# Fitting a minibinder to the helical surface of Cmr5

How can a small protein cover greasy side chains without stranding the charged and polar groups beside them? That is the problem at this largely helical site on Cmr5, a CRISPR type III-B protein, here from Methanomicrobiales. Alanine, leucine and phenylalanine share the surface with lysine, histidine and threonine.

Target sequence: MPKNNVLTRNQVRAKIAYNLVSSPEAKGDKDYPKLAKKFPALVHTCGLAQAIAFVRAKEGDTGTVYLNHLSSVMGRSRNDLEERSHSALLPEYQRLSLEAIESASWIKRYAEALLKESEP

Starting binder, 68 residues in three helices: MSAYQKVRKLFFELLMKLFDNGKEDDPEALEEFKKKLMKAVKEYSGKLSEDEREDLEYIAEKTYEALQ

The two are predicted to dock like this:
């Protein structure tokens, strides 16, 4: 109980992101850090729903892992994130988008700090 | 399609070109990318309200920052 009273929402997201970026599926995928770098920019330019659709269409297995991680950092299931991105009315959609950008930013920061994205 | 929407579409197309060329890790390419985003806003400035122009410049800045 005292731990939850001390941590902010953003600190909780950071801890979850650290753990997921440290996972074998992220560490073993040289494309994961590349996607993690791109995703916040995608949301800013085209919006959350379109960014998710892009990842599903273009990123294969890496995209699946990434979206599972993103939803977990946001405190949501993958299905809930995707469903709400399609059906949420504008006020909820805007808040969901900010949550996604914040969560994706933590994933990106830890991917840059902990993962090697390029090979010679 | 409004001028605002046209610029948002150009932003996305420029971002996709950056990714397709594999240049998202190249600092020089990122600077050129930001310049292209701001040029697109300026090109349409006569058809944008002040609020729309400021919003598009904010989006361009945030997109650039997100790639850093």
């Amino acid at each position: 109980m005292p731990k939850n009273n001390v941590l902010t929402r953003n600190q909780v997201r950071a801890k979850i992101a650290y753990n997921l970026v440290s996972s074998p599926e992220a560490k073993g995928d040289k494309d994961y850090p590349k996607l993690a770098k791109k995703f916040p920019a995608l949301v800013h330019t085209c919006g959350l729903a379109q960014a998710i659709a892009f990842v599903r269409a273009k990123e294969g297995d890496t995209g699946t892992v990434y979206l599972n991680h993103l939803s977990s950092v946001m405190g949501r299931s993958r299905n809930d994130l995707e469903e709400r991105s399609h059906s949420a009315l504008l006020p909820e959609y805007q808040r969901l988008s900010l949550e996604a950008i914040e969560s994706a930013s933590w994933i990106k920061r830890y991917a840059e700090a902990l993962l090697k994205e390029s090979e010679p | 399609m409004s001028a605002y929407q046209k610029v948002r579409k150009l932003f996305f197309e420029l971002l996709m070109k950056l990714f397709d060329n594999g240049k998202e890790d190249d600092p020089e390419a990122l600077e050129e990318f930001k310049k292209k985003l701001m040029k697109a806003v300026k090109e349409y400035s006569g058809k944008l309200s002040e609020d729309e122009r400021e919003d598009l410049e904010y989006i361009a800045e945030k997109t650039y920052e997100a790639l850093q």

All structures and outcomes here are computed predictions, untested by experiment. Each step edits the incumbent, the best design so far, and is compared with it. Edited residues always belong to the binder.

## Step 1

What follows from Phe19→Tyr + Asp25→Phe + Ile59→Leu? Phe19, in helix 1, rests on target Lys38 and Leu42. Loop residue Asp25 grazes target Lys37, and Ile59, in helix 3, grazes target His44.

Result: Predicted affinity falls sharply, and the incumbent stays. No reliable binding pose emerges. Burying a hydroxyl or removing a charge near lysine could be costly, but the edits cannot be separated.

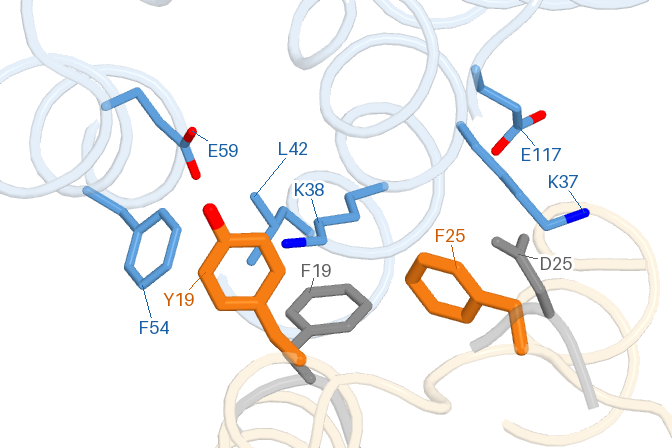
Phe19→Tyr and Asp25→Phe overlaid on the earlier pose near target Lys37, Lys38 and Leu42, with old side chains gray, new ones orange and target residues blue. These views use one predicted model apiece and draw its polar contacts as dashes; a bond that most other predictions lack is treated as absent in the text.

## Step 2

How does Gln5→Glu + Phe12→Thr + Lys35→Ala fare? Phe12, in helix 1, lies against target Cys46. Gln5 (helix 1) and Lys35 (helix 2) have no lasting target contact.

Result: Predicted affinity rises, making this the incumbent. Thr12 still meets Cys46, and binder Thr63 goes from packing on target Thr45 to hydrogen bonding with it. A smaller residue 12 may let the helices settle, though any of the edits could contribute.

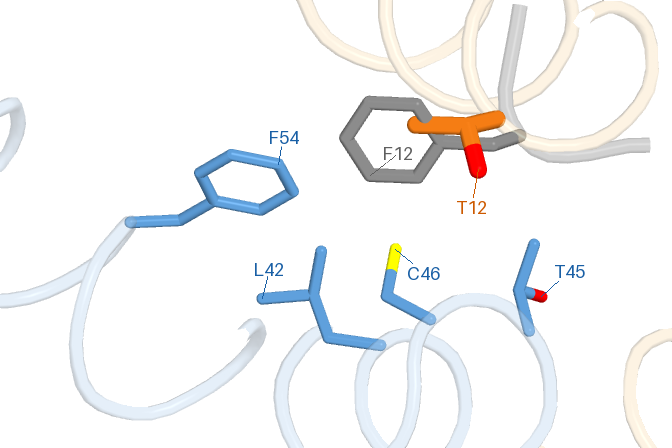
Phe12→Thr beside target Leu42, Thr45, Cys46 and Phe54.

## Step 3

What does Leu15→Ala do? This helix 1 leucine nestles against target Leu42 and Thr45.

Result: The edit is dropped after a steep fall in predicted affinity. The model cannot place the binder with confidence, probably because a methyl group leaves a hollow where leucine buried nonpolar surface.

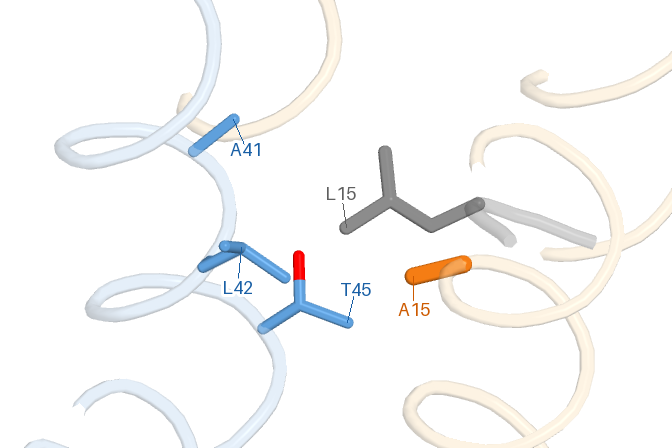
Leu15→Ala facing target Ala41, Leu42 and Thr45.

## Step 4

And Leu67→Phe, near the end of helix 3? The leucine sits on target Ala41.

Result: Predicted affinity falls a long way, so leucine stays. Phe67 also touches Ala41, leaving the loss unexplained by contacts. A rigid ring may fit less well than a branched chain.

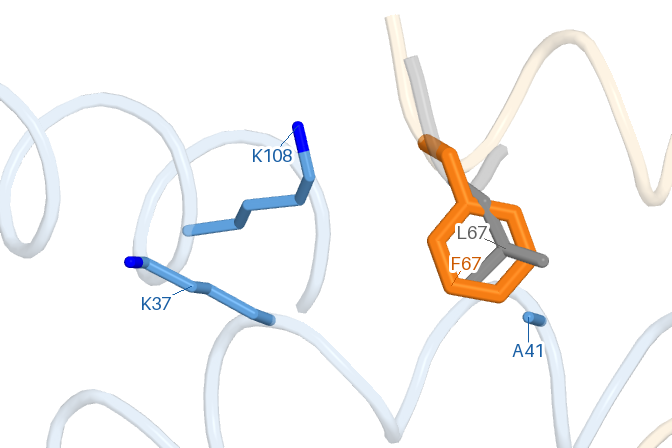
Leu67→Phe near target Lys37, Ala41 and Lys108.

## Step 5

What happens with Thr63→Gln? In helix 3, Thr63 hydrogen bonds to target Thr45.

Result: Predicted affinity holds about level, and the incumbent remains. Gln63 packs on Thr45 instead. Binder Met16 gains target Lys38 and Phe19 gains target Lys34, while Thr12, Leu15 and Phe19 lose target Cys46, Thr45 and Leu42, respectively. These shifts seem to cancel.

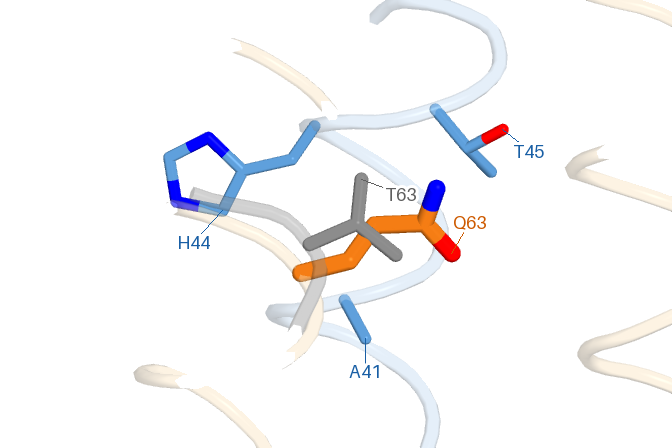
Thr63→Gln beside target Ala41, His44 and Thr45.

## Step 6

How does the loop take Asp25→Leu? The aspartate now forms a salt bridge with target Lys37, while lying near the like charge of target Glu117.

Result: A large fall in predicted affinity rules the edit out. Leu25 finds no lasting partner, and binder Glu24 comes off target Lys38. The salt bridge apparently outweighs any repulsion from Glu117.

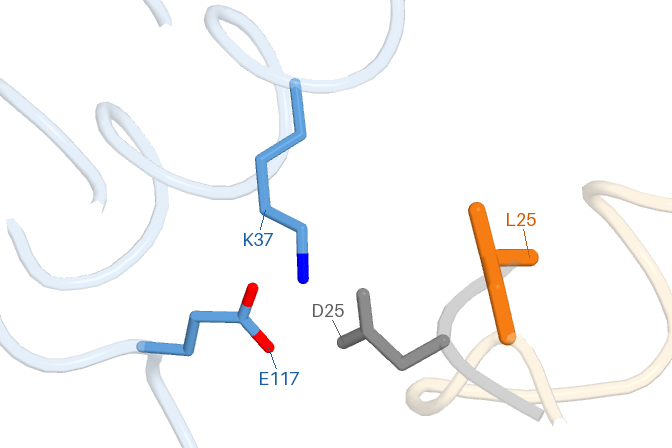
Asp25→Leu with target Lys37 and Glu117.

## Step 7

What comes of Phe33→Leu? This helix 2 residue has no regular contact with the target.

Result: The variant becomes the incumbent as predicted affinity rises. Leu33 makes no regular contact either, so the cause is unclear. Packing within the binder may improve.

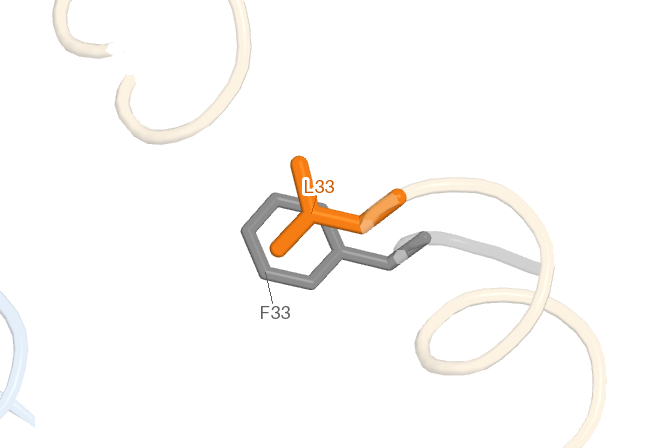
Phe33→Leu, with no target residue close enough to draw.

## Step 8

What about Thr12→Arg + Phe19→Arg + Leu67→Gln? Thr12 touches target Cys46, and Phe19 covers target Lys38 and Leu42. Leu67 rests on target Ala41 and makes a backbone hydrogen bond with target Lys37.

Result: Predicted affinity falls heavily, and the set is discarded. The pose becomes uncertain. Charged and polar groups probably suit these packing positions poorly, especially arginine beside lysine, but no edit is isolated.

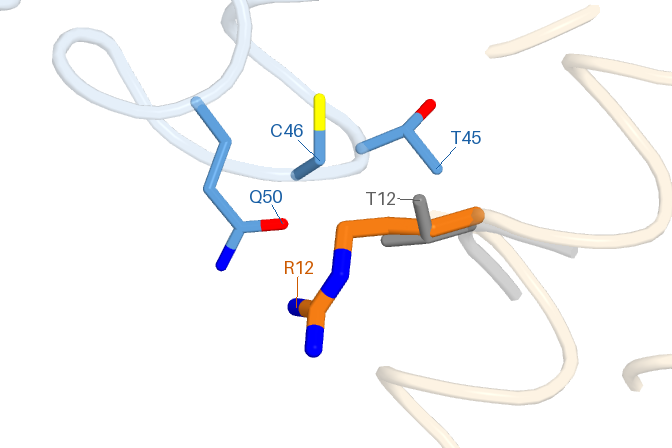
Thr12→Arg overlaid on the earlier pose near target Thr45, Cys46 and Gln50.

## Step 9

Where does Ile59→Lys lead? The isoleucine only brushes target His44 and Thr45.

Result: With predicted affinity essentially unchanged, the incumbent stands. Lys59 still brushes His44, suggesting a rim position where a charge can stay in water.

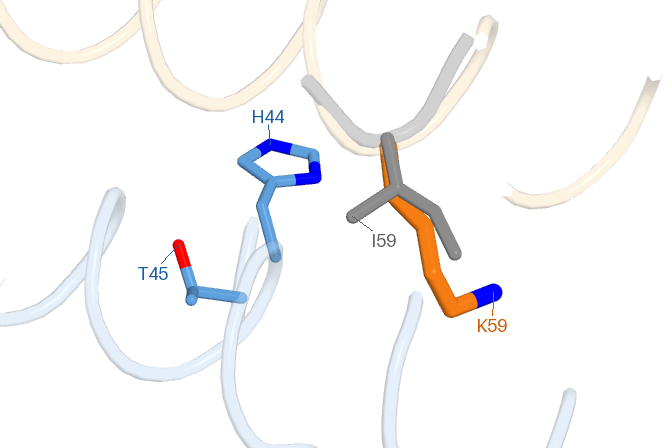
Ile59→Lys near target His44 and Thr45.

## Step 10

How does helix 1 respond to Arg8→Tyr + Phe11→Asn + Met16→Leu? Arg8 hydrogen bonds to the backbone of target Thr45, which Phe11 skims. Met16 lies on target Leu42 and Phe54.

Result: Predicted affinity falls far below the incumbent's, and nothing is kept. No dependable pose is found. Losing arginine's hydrogen bond or methionine's flexible reach could each contribute.

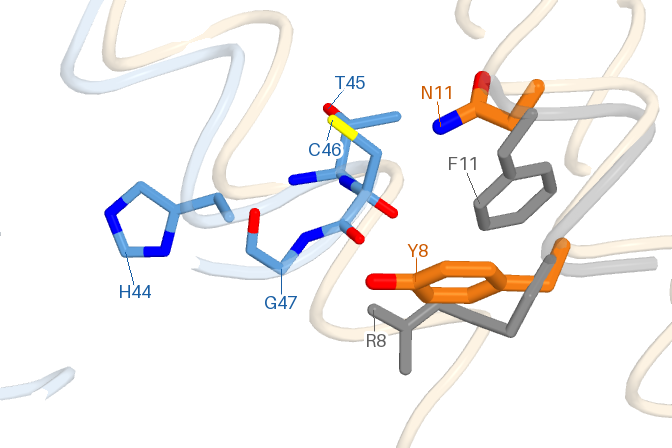
Arg8→Tyr and Phe11→Asn overlaid on the earlier pose by target His44, Thr45, Cys46 and Gly47.

## Step 11

What is the effect of Leu37→Tyr? Binder Leu37, in helix 2, has no lasting target contact.

Result: The incumbent stays, since predicted affinity falls sharply. The binder has no convincing placement, which the contacts do not explain. The ring may crowd its present neighbours within the binder.

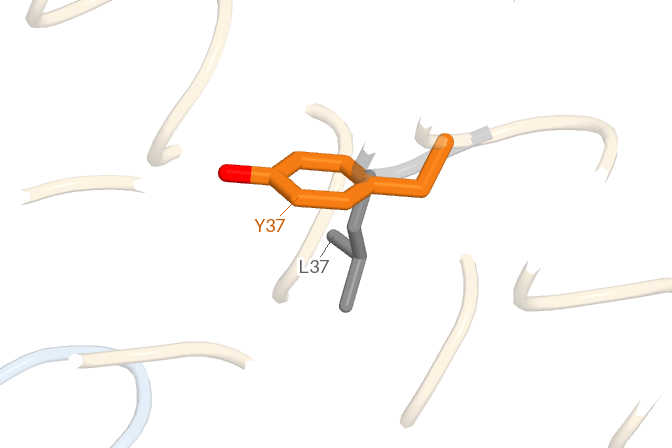
Leu37→Tyr, with no target residue within drawing range.

## Step 12

How does Met16→Val + Phe19→Tyr + Ile59→Gln compare? Met16 and Phe19 share target Leu42 and reach target Phe54 and Lys38, respectively. Ile59 skims target His44 and Thr45.

Result: Predicted affinity falls steeply, and the edits are set aside. The pose is unreliable. Since position 59 tolerates lysine, suspicion leans toward the shorter Val16 or the added hydroxyl of Tyr19.

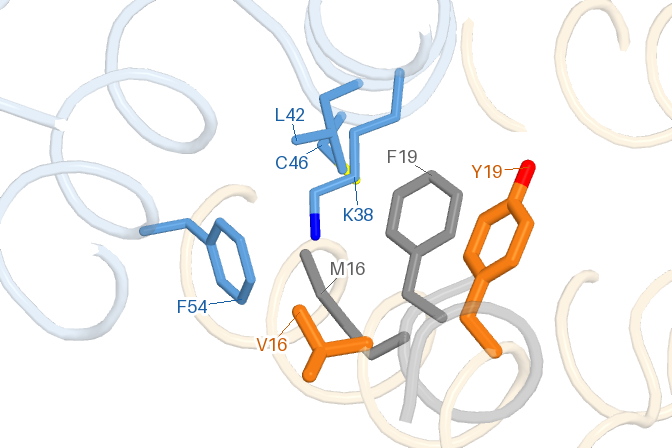
Met16→Val and Phe19→Tyr near target Lys38, Leu42, Cys46 and Phe54.

## Step 13

What does Leu14→Ile + Leu37→Tyr + Lys39→Glu bring? None of these residues, Leu14 in helix 1 and the others in helix 2, regularly touches the target.

Result: Predicted affinity rises, and all three edits enter the incumbent. Tyr37 hydrogen bonds to target Thr45, while binder Met16 leaves target Leu42. The same tyrosine alone lowers predicted affinity, so its value appears to depend on one or both companions. Perhaps Ile14 makes room for it.

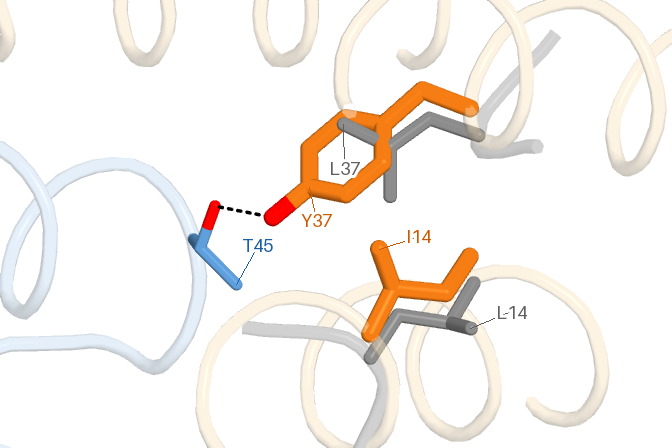
Leu37→Tyr and Leu14→Ile with target Thr45.

## Step 14

What follows Thr12→Asp + Lys62→Ser + Thr63→Met? Thr12 meets target Cys46, and Lys62, in helix 3, leans on target His44. Thr63 touches target Ala41 and hydrogen bonds to target Thr45.

Result: A large fall in predicted affinity leaves the incumbent in place. No trustworthy pose appears. A buried carboxylate or lost packing on His44 could be responsible. Losing the Thr63 hydrogen bond seems insufficient, given step 5.

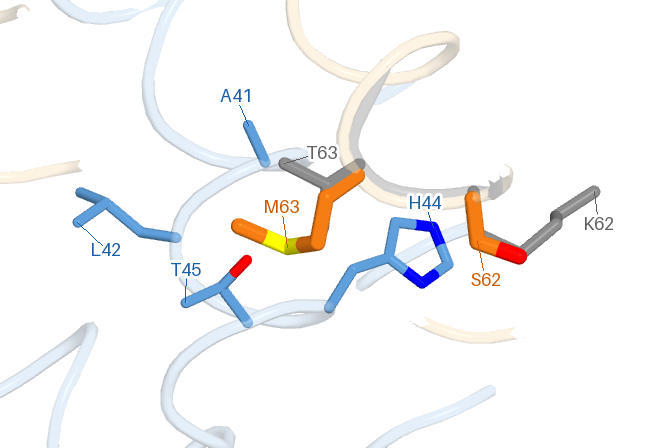
Thr63→Met and Lys62→Ser overlaid on the earlier pose by target Ala41, Leu42, His44 and Thr45.

## Step 15

How does Phe11→Gln + Tyr37→Arg + Lys47→Glu turn out? Phe11 grazes target Thr45, and Tyr37 hydrogen bonds to it. Binder Lys47, in helix 2, has no lasting target contact.

Result: Predicted affinity falls, and the variant is not kept. Gln11 still grazes Thr45, while Arg37 both bonds to it and packs on it. Binder Met16 regains target Leu42, but Thr12 loses target Cys46 and Asp25 nears target Glu117. Those last changes may outweigh the gains, though no single edit can be blamed.

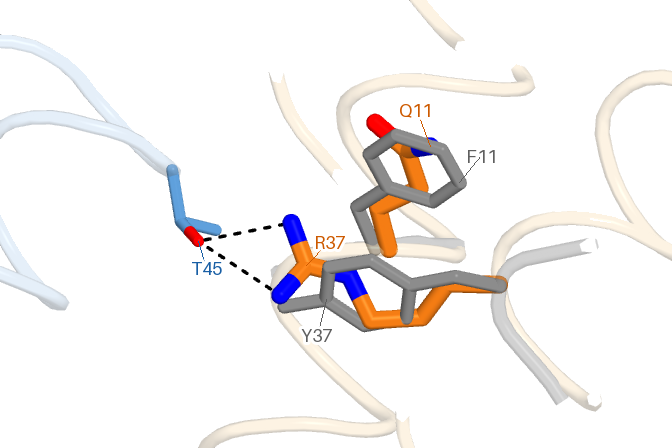
Tyr37→Arg and Phe11→Gln beside target Thr45.

## Step 16

What happens with Met16→Leu + Ile59→His + Leu67→Tyr? Met16 rests on target Phe54, and Ile59 brushes target His44 and Thr45. Leu67 covers target Ala41 and makes a backbone hydrogen bond with target Lys37.

Result: Predicted affinity falls greatly, so the incumbent continues. The model settles on no clear pose. A ring at 67 is a plausible cause, echoing step 4, but the other edits may share responsibility.

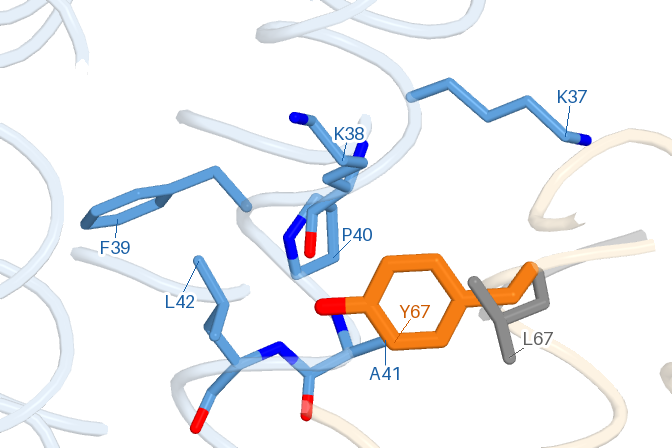
Leu67→Tyr overlaid on the earlier pose near target Lys37, Lys38, Pro40 and Ala41.

## Step 17

And Met16→Gln + Ile59→His + Ala66→Ile? Met16 contacts target Phe54, Ile59 skims target His44 and Thr45, and Ala66, in helix 3, sits against target Pro40 and Ala41.

Result: These edits are dropped as predicted affinity falls sharply. The pose is again uncertain. Isoleucine may wedge the helices apart, or glutamine may suit Phe54 poorly.

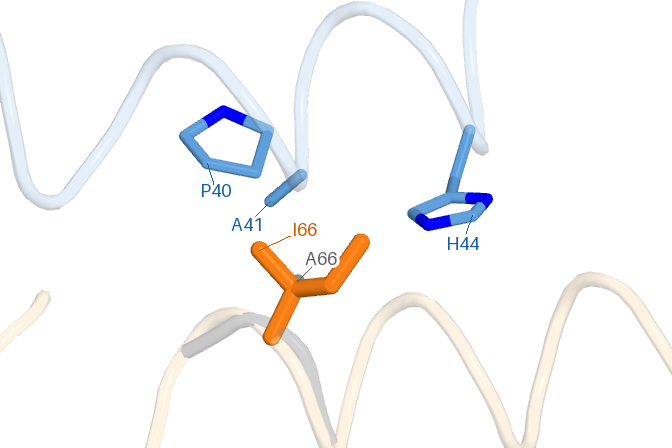
Ala66→Ile overlaid on the earlier pose by target Pro40, Ala41 and His44.

## What does this target want?

The best design comes from step 13 and carries Gln5→Glu + Phe12→Thr + Leu14→Ile + Phe33→Leu + Lys35→Ala + Leu37→Tyr + Lys39→Glu. Its predicted affinity is far above the start's, and its interface is modelled with confidence.

Final sequence: MSAYEKVRKLFTEILMKLFDNGKEDDPEALEELKAKYMEAVKEYSGKLSEDEREDLEYIAEKTYEALQ

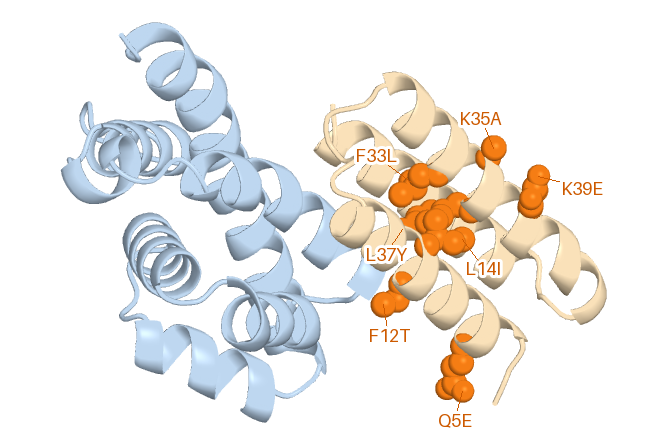
The final complex, with the target pale blue, the binder pale orange and side chains that differ from the start as orange spheres.

The predictions favor nonpolar side chains over the target's central helix: binder Leu15 on target Leu42 and Thr45, and binder Leu67 on target Ala41. Single edits support both. Binder Phe19 on target Leu42 and Lys38, Met16 on target Phe54, and the small Ala66 on target Pro40 also look worth keeping, though they change only in combinations. Compact Thr12 serves beside target Cys46.

Around this patch, the predictions favor an acidic binder residue 25 paired with target Lys37, and hydrogen bonds to target Thr45 from binder Arg8, Thr63 and Tyr37. Binder Lys62 covers target His44, while positions 59 and 63 allow some variation.

They argue against shrinking Leu15, putting a ring at 67, making residue 25 greasy, or adding Tyr37 without its companion edits. More tentatively, they discourage charges at the packing positions 12 and 19.